# Editing an antibody against a SpoIIAA-like protein

The binder covers a patch of a SpoIIAA-like protein from Nannocystis where a helix lies beside a strand, with loops and charged side chains around the rim. The binder is an antibody Fv, made of heavy and light variable domains.

Target sequence: MAITLDLSHVPLALTRFDGDQSLDEVEQYIEHMSEIHARRQPYVGIVWMRRYARNTAHNERIGRWIKDTEESTRRYCLGVAMISQSTGFRFALAAIFLIRPMPCPYLVCGTWSEAIAYARAQAGRGGIQLPELASPWPELA

Starting design: VH: QVQLVQSGSEVKKPGASVTVSCKASGYNFADHDIHWVRQAPGQGLEWIGWINHDGSEINYGQKFEDRVSMTRETSISTAYMELRSLRSDDTAVYYCLTEIKLKPGNVFYWGQGTLVTVSS VL: DIQMTQSPSTLSASVGDRVTITCRASQTVQSWLAWYQQKPGKAPNILIYKASNLHNGVPARFSGGGSGTEFTLTISGLQPDDFATYYCQQDLMGPLTFGQGTKVEIK

The predicted pose of the binder on its target:
């Protein structure tokens, strides 16, 4: 699956983008993320951009969801760590953030160690202690 | 050891084209993006563009968009930059760069540079 | 594009001096900032990556600091080999952007 969302560690949400996603995978991701927001509870995220496949229709769909949920993201998302190891992904970031700033704190980093440390720090500022968690992705271990 | 070896210096007339090659060794070329940067004599560094690891995505600086093409050939670990419709203000040293992962963060390794001189 | 501005543009100094070069970004680059040293006729050489990490083989007199929009490169005890031009560069967001450079000259 090109988009993998692991919610078994709530309040930590884990997402991997692996390229060449289907519209059904995009809609499923949006549905699951909307369920997190419907809980109205603080959370943190770790996103691994393993591969980024450009698809205008999918990006527009996700962008509409991001815009529609901007207020709840600002209120409940304590932070997102984005794992990326190349400047290619950063062109996508520039395009996404051109008009709108990220509605929650975020860190771009290259390793799981950096990502989980950031997630634990942001959760702590919101009164949440996250457990130690080894990388769920072998390539990042 | 990461190494980028570029083609030799070129002298061109205005209106001509130039292609600079950049041969990589000491790492997995197929997994890494290539950037091109130039430096006019006595001037700072100017980004020209970027080609991703497999050539499927390319971004050019707005200033160069109509005149530059970037390609790569993974089988020989070589990247290419072509600059067309040369002008005298295109006289510069042209560099290729590759991004290499370190912990923490990344570092760019630079080719030795290729002097392109445009004169009538 | 993220604009990078260095100060000063030129700095005159003597061997043994402590010098500080400042780099400002037009928006946050978090810690995705590198420092390079360039000597005439040579490609730039990496000194500092990820704001404060000294690249292997770079003398300990070089240090980097800062985060967000303001960064510094410090040389603590300037040596003859350090008279060169220094550049900052961000790589949080494409395109890569560079400061205009700081030339460190002998006084």
């Amino acid at each position: 699956m090109a988009i993998t969302l692991d919610l078994s560690h709530v309040p930590l949400a884990l997402t991997r983008f692996d390229g060449d996603q289907s519209l059904d995978e995009v809609e499923q991701y949006i549905e699951h993320m909307s369920e997190i927001h419907a809980r109205r509870q603080p959370y943190v995220g770790i996103v691994w951009m393993r591969r980024y496949a450009r698809n205008t229709a999918h990006n527009e769909r996700i962008g509409r969801w991001i815009k529609d949920t901007e207020e709840s993201t600002r209120r409940y998302c304590l932070g997102v760590a984005m794992i990326s190891q190349s400047t290619g992904f950063r062109f996508a970031l520039a395009a996404i953030f051109l008009i709108r700033p990220m509605p929650c704190p975020y860190l771009v980093c290259g390793t799981w160690s950096e990502a989980i440390a950031y997630a634990r720090a942001q959760a702590g500022r919101g009164g949440i202690q996250l457990p130690e968690l080894a990388s769920p992705w072998p390539e990042l271990a | 050891q990461v190494q980028l070896v570029q083609s030799g210096s070129e002298v061109k007339k205005p209106g001509a084209s130039v292609t600079v090659s950049c041969k990589a060794s000491g790492y997995n070329f197929a997994d890494h993006d290539i950037h091109w940067v130039r430096q006019a004599p006595g001037q700072g560094l100017e980004w020209i563009g970027w080609i991703n690891h497999d050539g499927s995505e390319i971004n050019y600086g707005q200033k160069f968009e109509d005149r530059v093409s970037m390609t790569r050939e993974t089988s020989i670990s070589t990247a290419y930059m072509e600059l067309r419709s040369l002008r005298s203000d295109d006289t510069a040293v042209y560099y290729c760069l590759t991004e290499i992962k370190l912990k923490p963060g990344n570092v760019f390794y630079w080719g030795q540079g290729t002097l392109v001189t445009v004169s009538s | 594009d993220i604009q990078m501005t260095q100060s000063p543009s030129t700095l005159s100094a003597s061997v043994g001096d402590r010098v500080t070069i400042t780099c400002r970004a037009s928006q946050t680059v978090q810690s995705w900032l590198a420092w390079y040293q360039q000597k005439p006729g040579k490609a730039p050489n990496i000194l500092i990556y990820k704001a404060s990490n000294l690249h292997n083989g770079v003398p300990a007199r070089f240090s980097g600091g800062g985060s967000g929009t303001e960064f510094t490169l410090t040389i603590s005890g300037l040596q003859p080999d350090d008279f060169a031009t220094y550049y900052c560069q961000q790589d949080l967001m494409g395109p890569l952007t560079f400061g205009q450079g700081t030339k460190v000259e002998i006084k």

All structures and effects here come from computer prediction, and real binding may differ. Binder residues carry H: for heavy or L: for light, target residues have no prefix, and numbering is sequential along each chain. The starting design is the current lead until a candidate improves on it.

## 1. What does L:Trp32Leu/L:Gly94Val do?

This candidate is predicted to destabilize the complex greatly. In CDR-L1, L:Trp32 lies against Val108 and Cys109 and hydrogen-bonds to the Val108 backbone, which leucine's side chain cannot do. In CDR-L3, L:Gly94 makes a backbone hydrogen bond with Arg90. The candidate has no reliable pose, and either edit could be responsible.

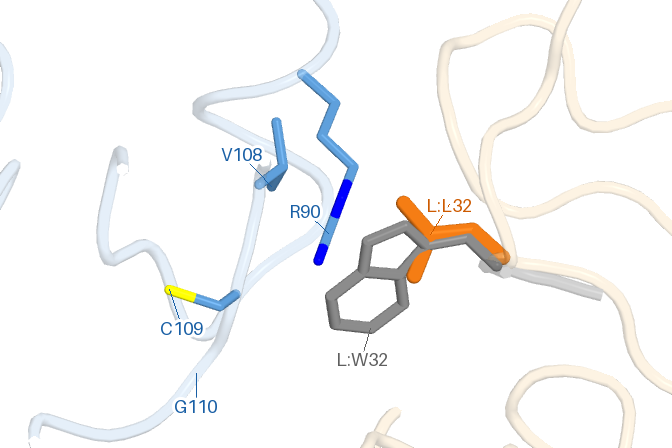
L:Trp32Leu, laid onto the earlier pose, near Arg90, Val108, Cys109 and Gly110, with the old side chain gray, the new one orange and target residues blue. Here and below, any dashes link polar atoms that lie close in one sampled model; the text counts only contacts that most of the models share.

## 2. How does L:Leu92Tyr fare?

The result is a large predicted loss. L:Leu92, in CDR-L3, rests against Val108 on the target's strand. Tyrosine brings both a ring and a hydroxyl, and without a dependable pose it is unclear which causes trouble.

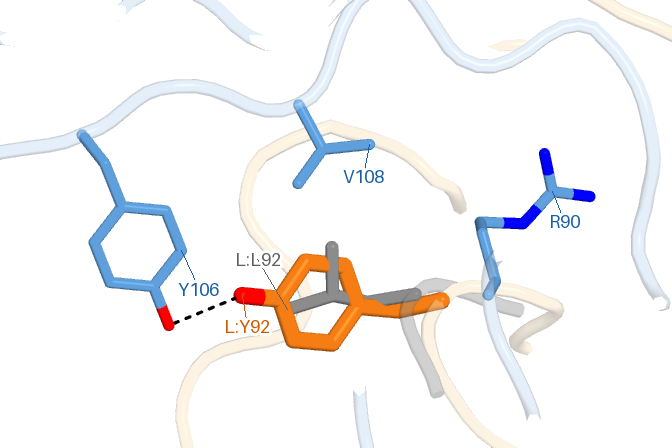
L:Leu92Tyr beside Arg90, Tyr106 and Val108.

## 3. What follows from H:Asp33Glu/L:Leu92Pro?

The pair is predicted to be strongly deleterious. H:Asp33, in CDR-H1, hydrogen-bonds to the Gly88 backbone, and glutamate is one carbon longer. Proline restricts CDR-L3 and may not reach Val108 as leucine does. No convincing pose emerges to separate these possibilities.

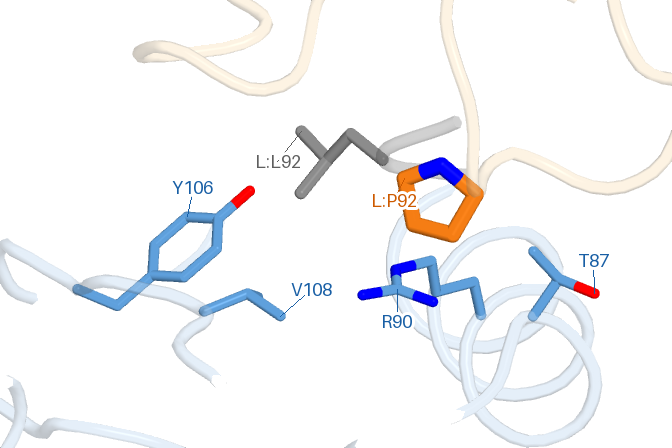
L:Leu92Pro, laid onto the earlier pose, near Thr87, Arg90, Tyr106 and Val108.

## 4. What about H:Trp50Tyr/L:Gln30Met?

This candidate is predicted to be neutral. Tyrosine in CDR-H2 covers Gly88 and Phe91 as tryptophan does. In CDR-L1, methionine trades glutamine's hydrogen bonds to the Tyr106 and Val108 backbone for packing along that strand. Two polar links to Arg90 disappear while H:Asn106 gains one to Gln85, so gains and losses may cancel. The current lead stays.

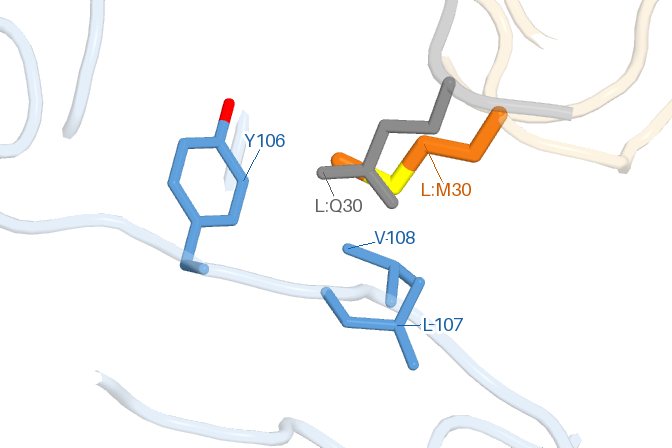
L:Gln30Met alongside Tyr106, Leu107 and Val108.

## 5. Does H:Asn59Phe/H:Lys103Asn change anything?

Predicted stability hardly moves. H:Asn59, in CDR-H2, touches Phe91, and phenylalanine extends the contact to Arg54. Position 103, in CDR-H3, goes from no steady contact to grazing Thr111. The extra contact brings no net benefit, and neither edit is kept.

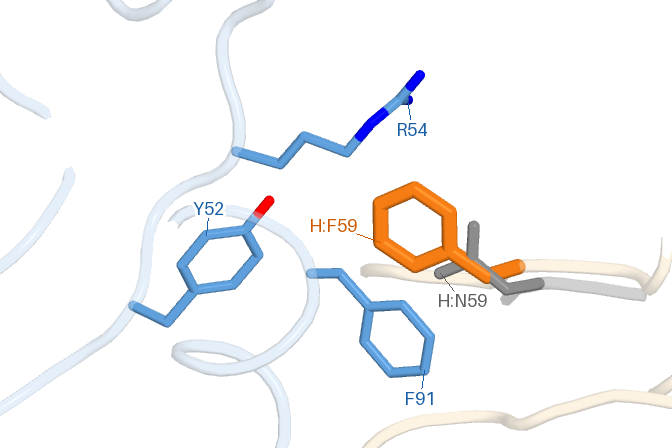
H:Asn59Phe with Tyr52, Arg54 and Phe91.

## 6. What is the effect of L:Pro95Leu?

A large loss is predicted. Both residues merely brush Phe91, so direct contact explains little, although the salt bridge between H:Glu57 and Arg54 is lost. Proline's ring restrains the backbone, and it probably helps hold CDR-L3 in shape.

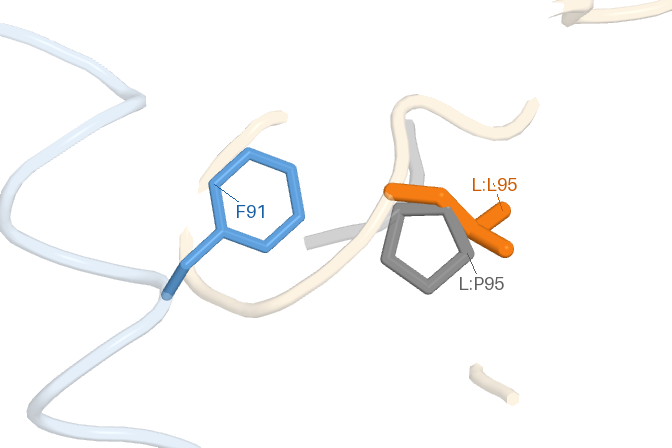
L:Pro95Leu near Phe91.

## 7. Where does H:Asn28Thr/L:Leu92Phe take the design?

It is predicted to stabilize the complex and becomes the current lead. Leucine contacts Val108, whereas L:Phe92 reaches Tyr106 too. At Arg54, a hydrogen bond from H:Asn59 replaces the H:Glu57 salt bridge. Position 28, in CDR-H1, has no steady target contact before or after. Broader nonpolar packing is thus the likelier explanation, though the edits are not tested apart.

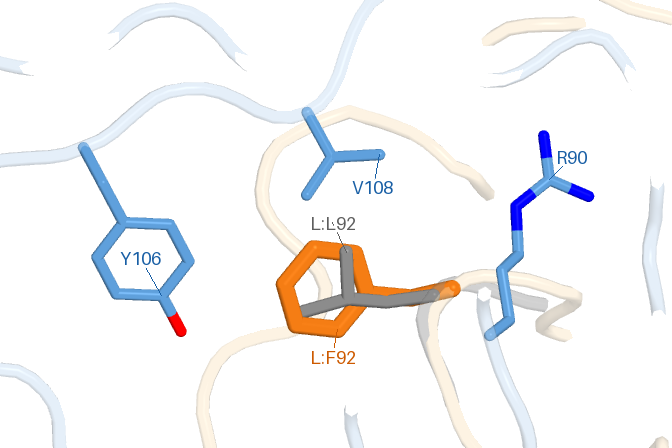
L:Leu92Phe with Arg90, Tyr106 and Val108.

## 8. How does the current lead respond to H:Asp33Leu?

The edit is predicted to be neutral and is not kept. In the current lead, H:Asp33 only skims Ser86, Thr87 and Gly88, and leucine does the same. Thr87 gains other packing partners, and Arg54 switches back from H:Asn59 to H:Glu57. The negative charge at position 33 seems dispensable here.

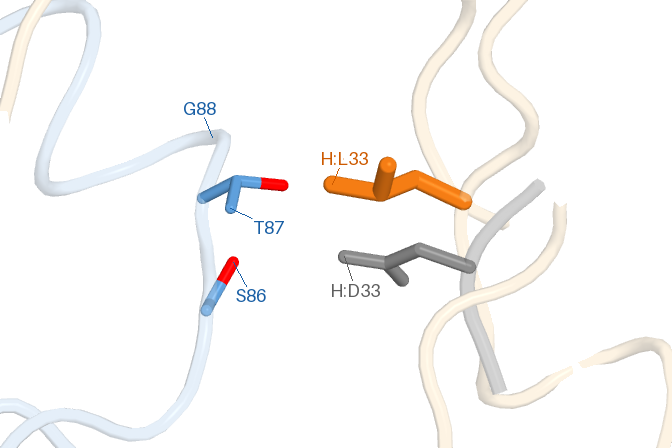
H:Asp33Leu next to Ser86, Thr87 and Gly88.

## 9. What happens with L:Phe92Tyr?

It is predicted to destabilize the complex severely. Phenylalanine sits against Tyr106 and Val108, but tyrosine again yields no reliable pose. This time the only difference is a hydroxyl, which suggests that the site lacks either room or a hydrogen-bond partner for it.

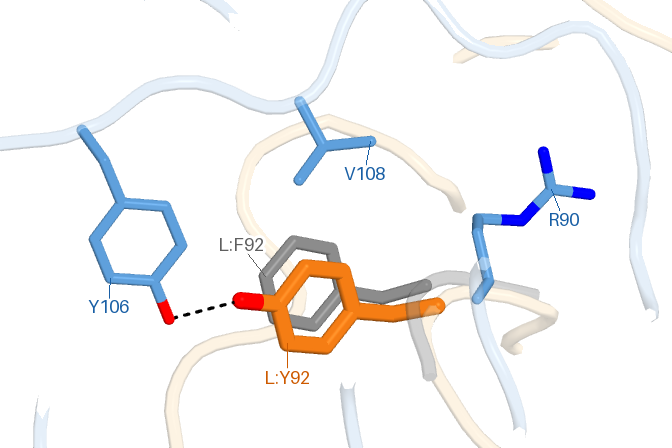
L:Phe92Tyr near Arg90, Tyr106 and Val108.

## 10. Does H:Pro104Asn matter?

No appreciable change is predicted, so the current lead stands. Both residues barely reach Glu114 from CDR-H3. The H:Asn59 bond to Arg54 and a contact between H:Lys103 and Thr111 vanish at little apparent cost. Unlike L:Pro95, this proline seems replaceable.

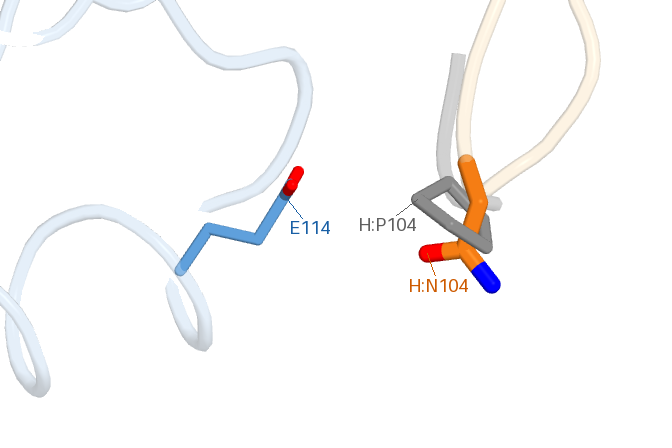
H:Pro104Asn near Glu114.

## 11. What comes of H:Lys103Ser/L:Met93Gln?

This candidate brings a predicted gain, and both edits enter the current lead. H:Lys103 rests on Thr111, while serine only brushes it and Gln85. In CDR-L3, methionine contacts the target's Leu93, Ala94 and Phe97, and glutamine retains only Ala94.

These reduced contacts do not explain the gain, but changes nearby might. H:Asn106 now hydrogen-bonds to Arg90, and Phe91 exchanges H:Trp47 and H:Trp50 for H:His35 and L:Leu96. Neither edit can be credited alone.

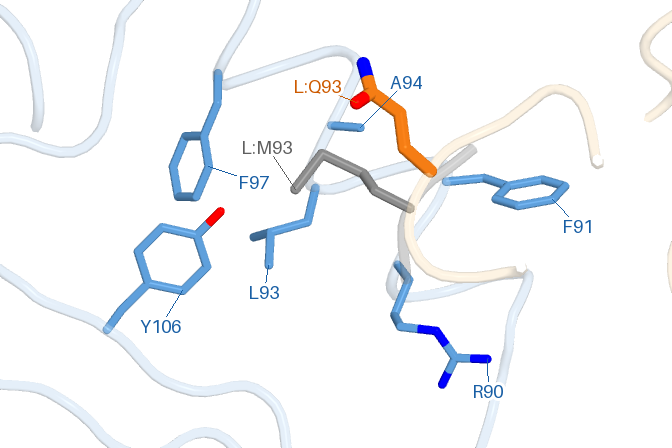
L:Met93Gln with the target's Arg90, Phe91, Leu93, Ala94, Phe97 and Tyr106.

## 12. How does H:Glu57Asp/L:Phe92Asp turn out?

The combination is predicted to be highly deleterious. The shorter acid in CDR-H2 keeps the salt bridge to Arg54. L:Asp92 makes a backbone hydrogen bond to Arg90 but gives up the packing on Tyr106 and Val108. The pose shifts, new polar contacts form, and L:Gln30 loses its bond to Tyr106. A charge in place of the nonpolar ring is the likelier cause, though both edits may contribute.

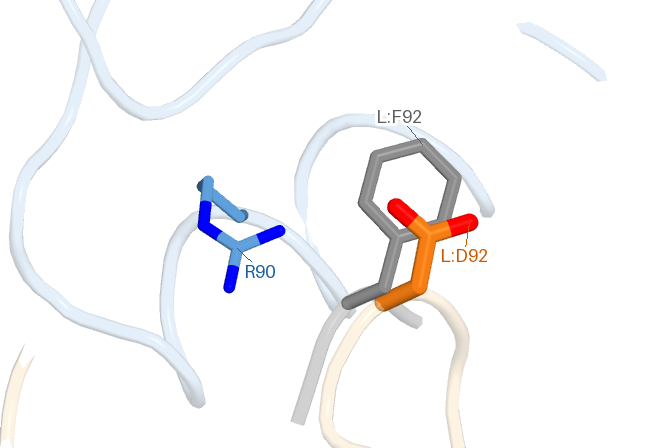
L:Phe92Asp near Arg90, with the old binder laid onto the new pose.

## 13. And H:His35Tyr/H:Gly105Arg?

Here the predicted loss is large. In CDR-H1, tyrosine keeps histidine's contact with Phe91 and adds Thr87. In CDR-H3, H:Gly105 hydrogen-bonds through its backbone to Gln85, which arginine scarcely touches. H:Pro104 picks up a bond to Gln85, but H:Lys101 loses its packing there and H:Asn106 lets go of Arg90. Arginine may disturb the loop, though tyrosine's bulk could also be at fault.

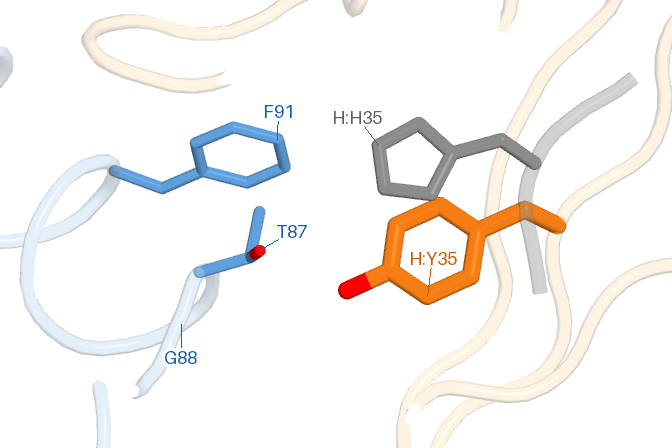
H:His35Tyr with Thr87, Gly88 and Phe91.

## 14. What does L:Gly94Pro do?

It is predicted to be beneficial and joins the current lead. Glycine hardly touches Phe91, whereas proline packs against its ring. H:Trp47 and H:Trp50 also return to Phe91, while H:His35 leaves it and H:Glu99 loses contacts with Thr87. Since this is a single edit, the gain belongs to proline, plausibly through added nonpolar surface and a stiffer CDR-L3.

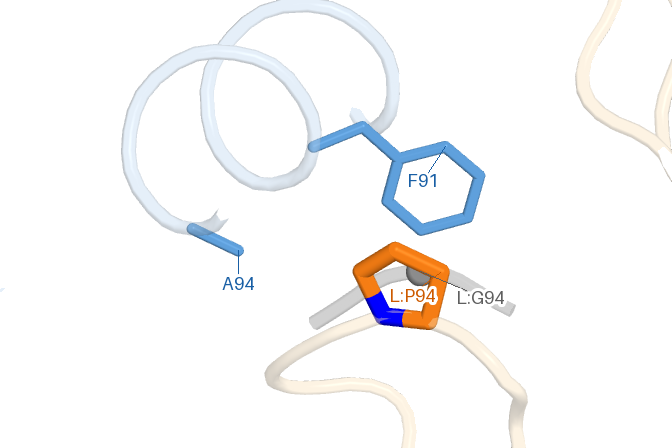
L:Gly94Pro beside Phe91 and Ala94.

## 15. What is the result of H:Gly105Arg/L:Phe92Leu?

The pair is predicted to destabilize the complex sharply and is not kept. Arginine makes no steady contact, and both H:Gly105 and H:Asn106 lose their hydrogen bonds to Gln85. Leucine leaves Tyr106 and Val108 and only grazes Arg90, which loses its salt bridge to L:Asp91. Both chains give up contacts, so the cost cannot be assigned to one edit.

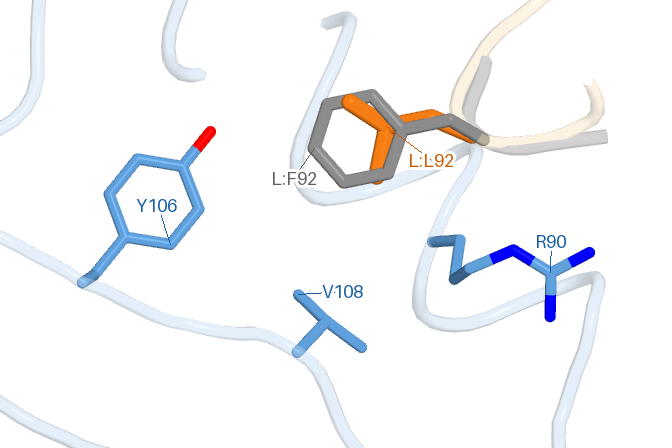
L:Phe92Leu with Arg90, Tyr106 and Val108.

## What does this target want from a binder?

The best design is candidate 14, carrying H:Asn28Thr/H:Lys103Ser/L:Leu92Phe/L:Met93Gln/L:Gly94Pro. It shows a large predicted gain over the start, and its interface is modelled with confidence.

Final design: VH: QVQLVQSGSEVKKPGASVTVSCKASGYTFADHDIHWVRQAPGQGLEWIGWINHDGSEINYGQKFEDRVSMTRETSISTAYMELRSLRSDDTAVYYCLTEIKLSPGNVFYWGQGTLVTVSS VL: DIQMTQSPSTLSASVGDRVTITCRASQTVQSWLAWYQQKPGKAPNILIYKASNLHNGVPARFSGGGSGTEFTLTISGLQPDDFATYYCQQDFQPPLTFGQGTKVEIK

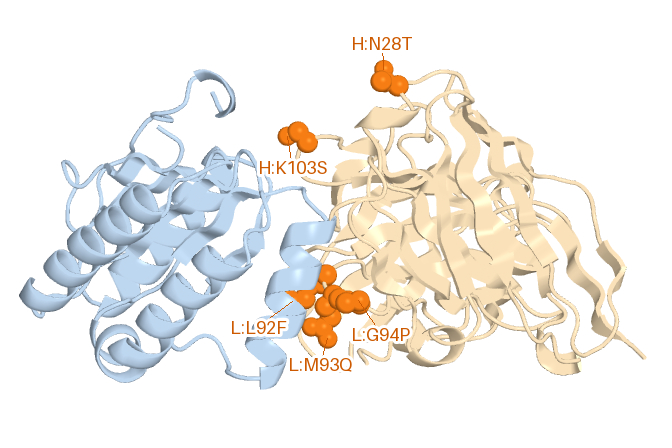
The final complex, with the target pale blue, the binder pale orange and the side chains that differ from the start as orange spheres.

On the helix, the predictions favor enclosing Phe91 with largely nonpolar side chains: H:Trp47 from the framework, H:Trp50, L:Pro94 and L:Leu96, joined by H:Asn59. Along the strand, they favor phenylalanine at L:92 against Tyr106 and Val108, with L:Trp32 and L:Gln30 packing and hydrogen-bonding to the target's backbone.

Around these patches, the favored design pairs opposite charges: L:Asp91 with Arg90, H:Glu57 with Arg54 and L:Lys50 with Glu114. CDR-H3 holds Gln85 through H:Lys101, H:Gly105 and H:Asn106, and Thr87 through H:Glu99. There appears to be more freedom at H:33 and H:104.

The predictions argue most directly against tyrosine at L:92 and leucine in place of L:Pro95. Aspartate or proline at L:92 and arginine at H:105 also look unfavorable, though each is tested only alongside another edit.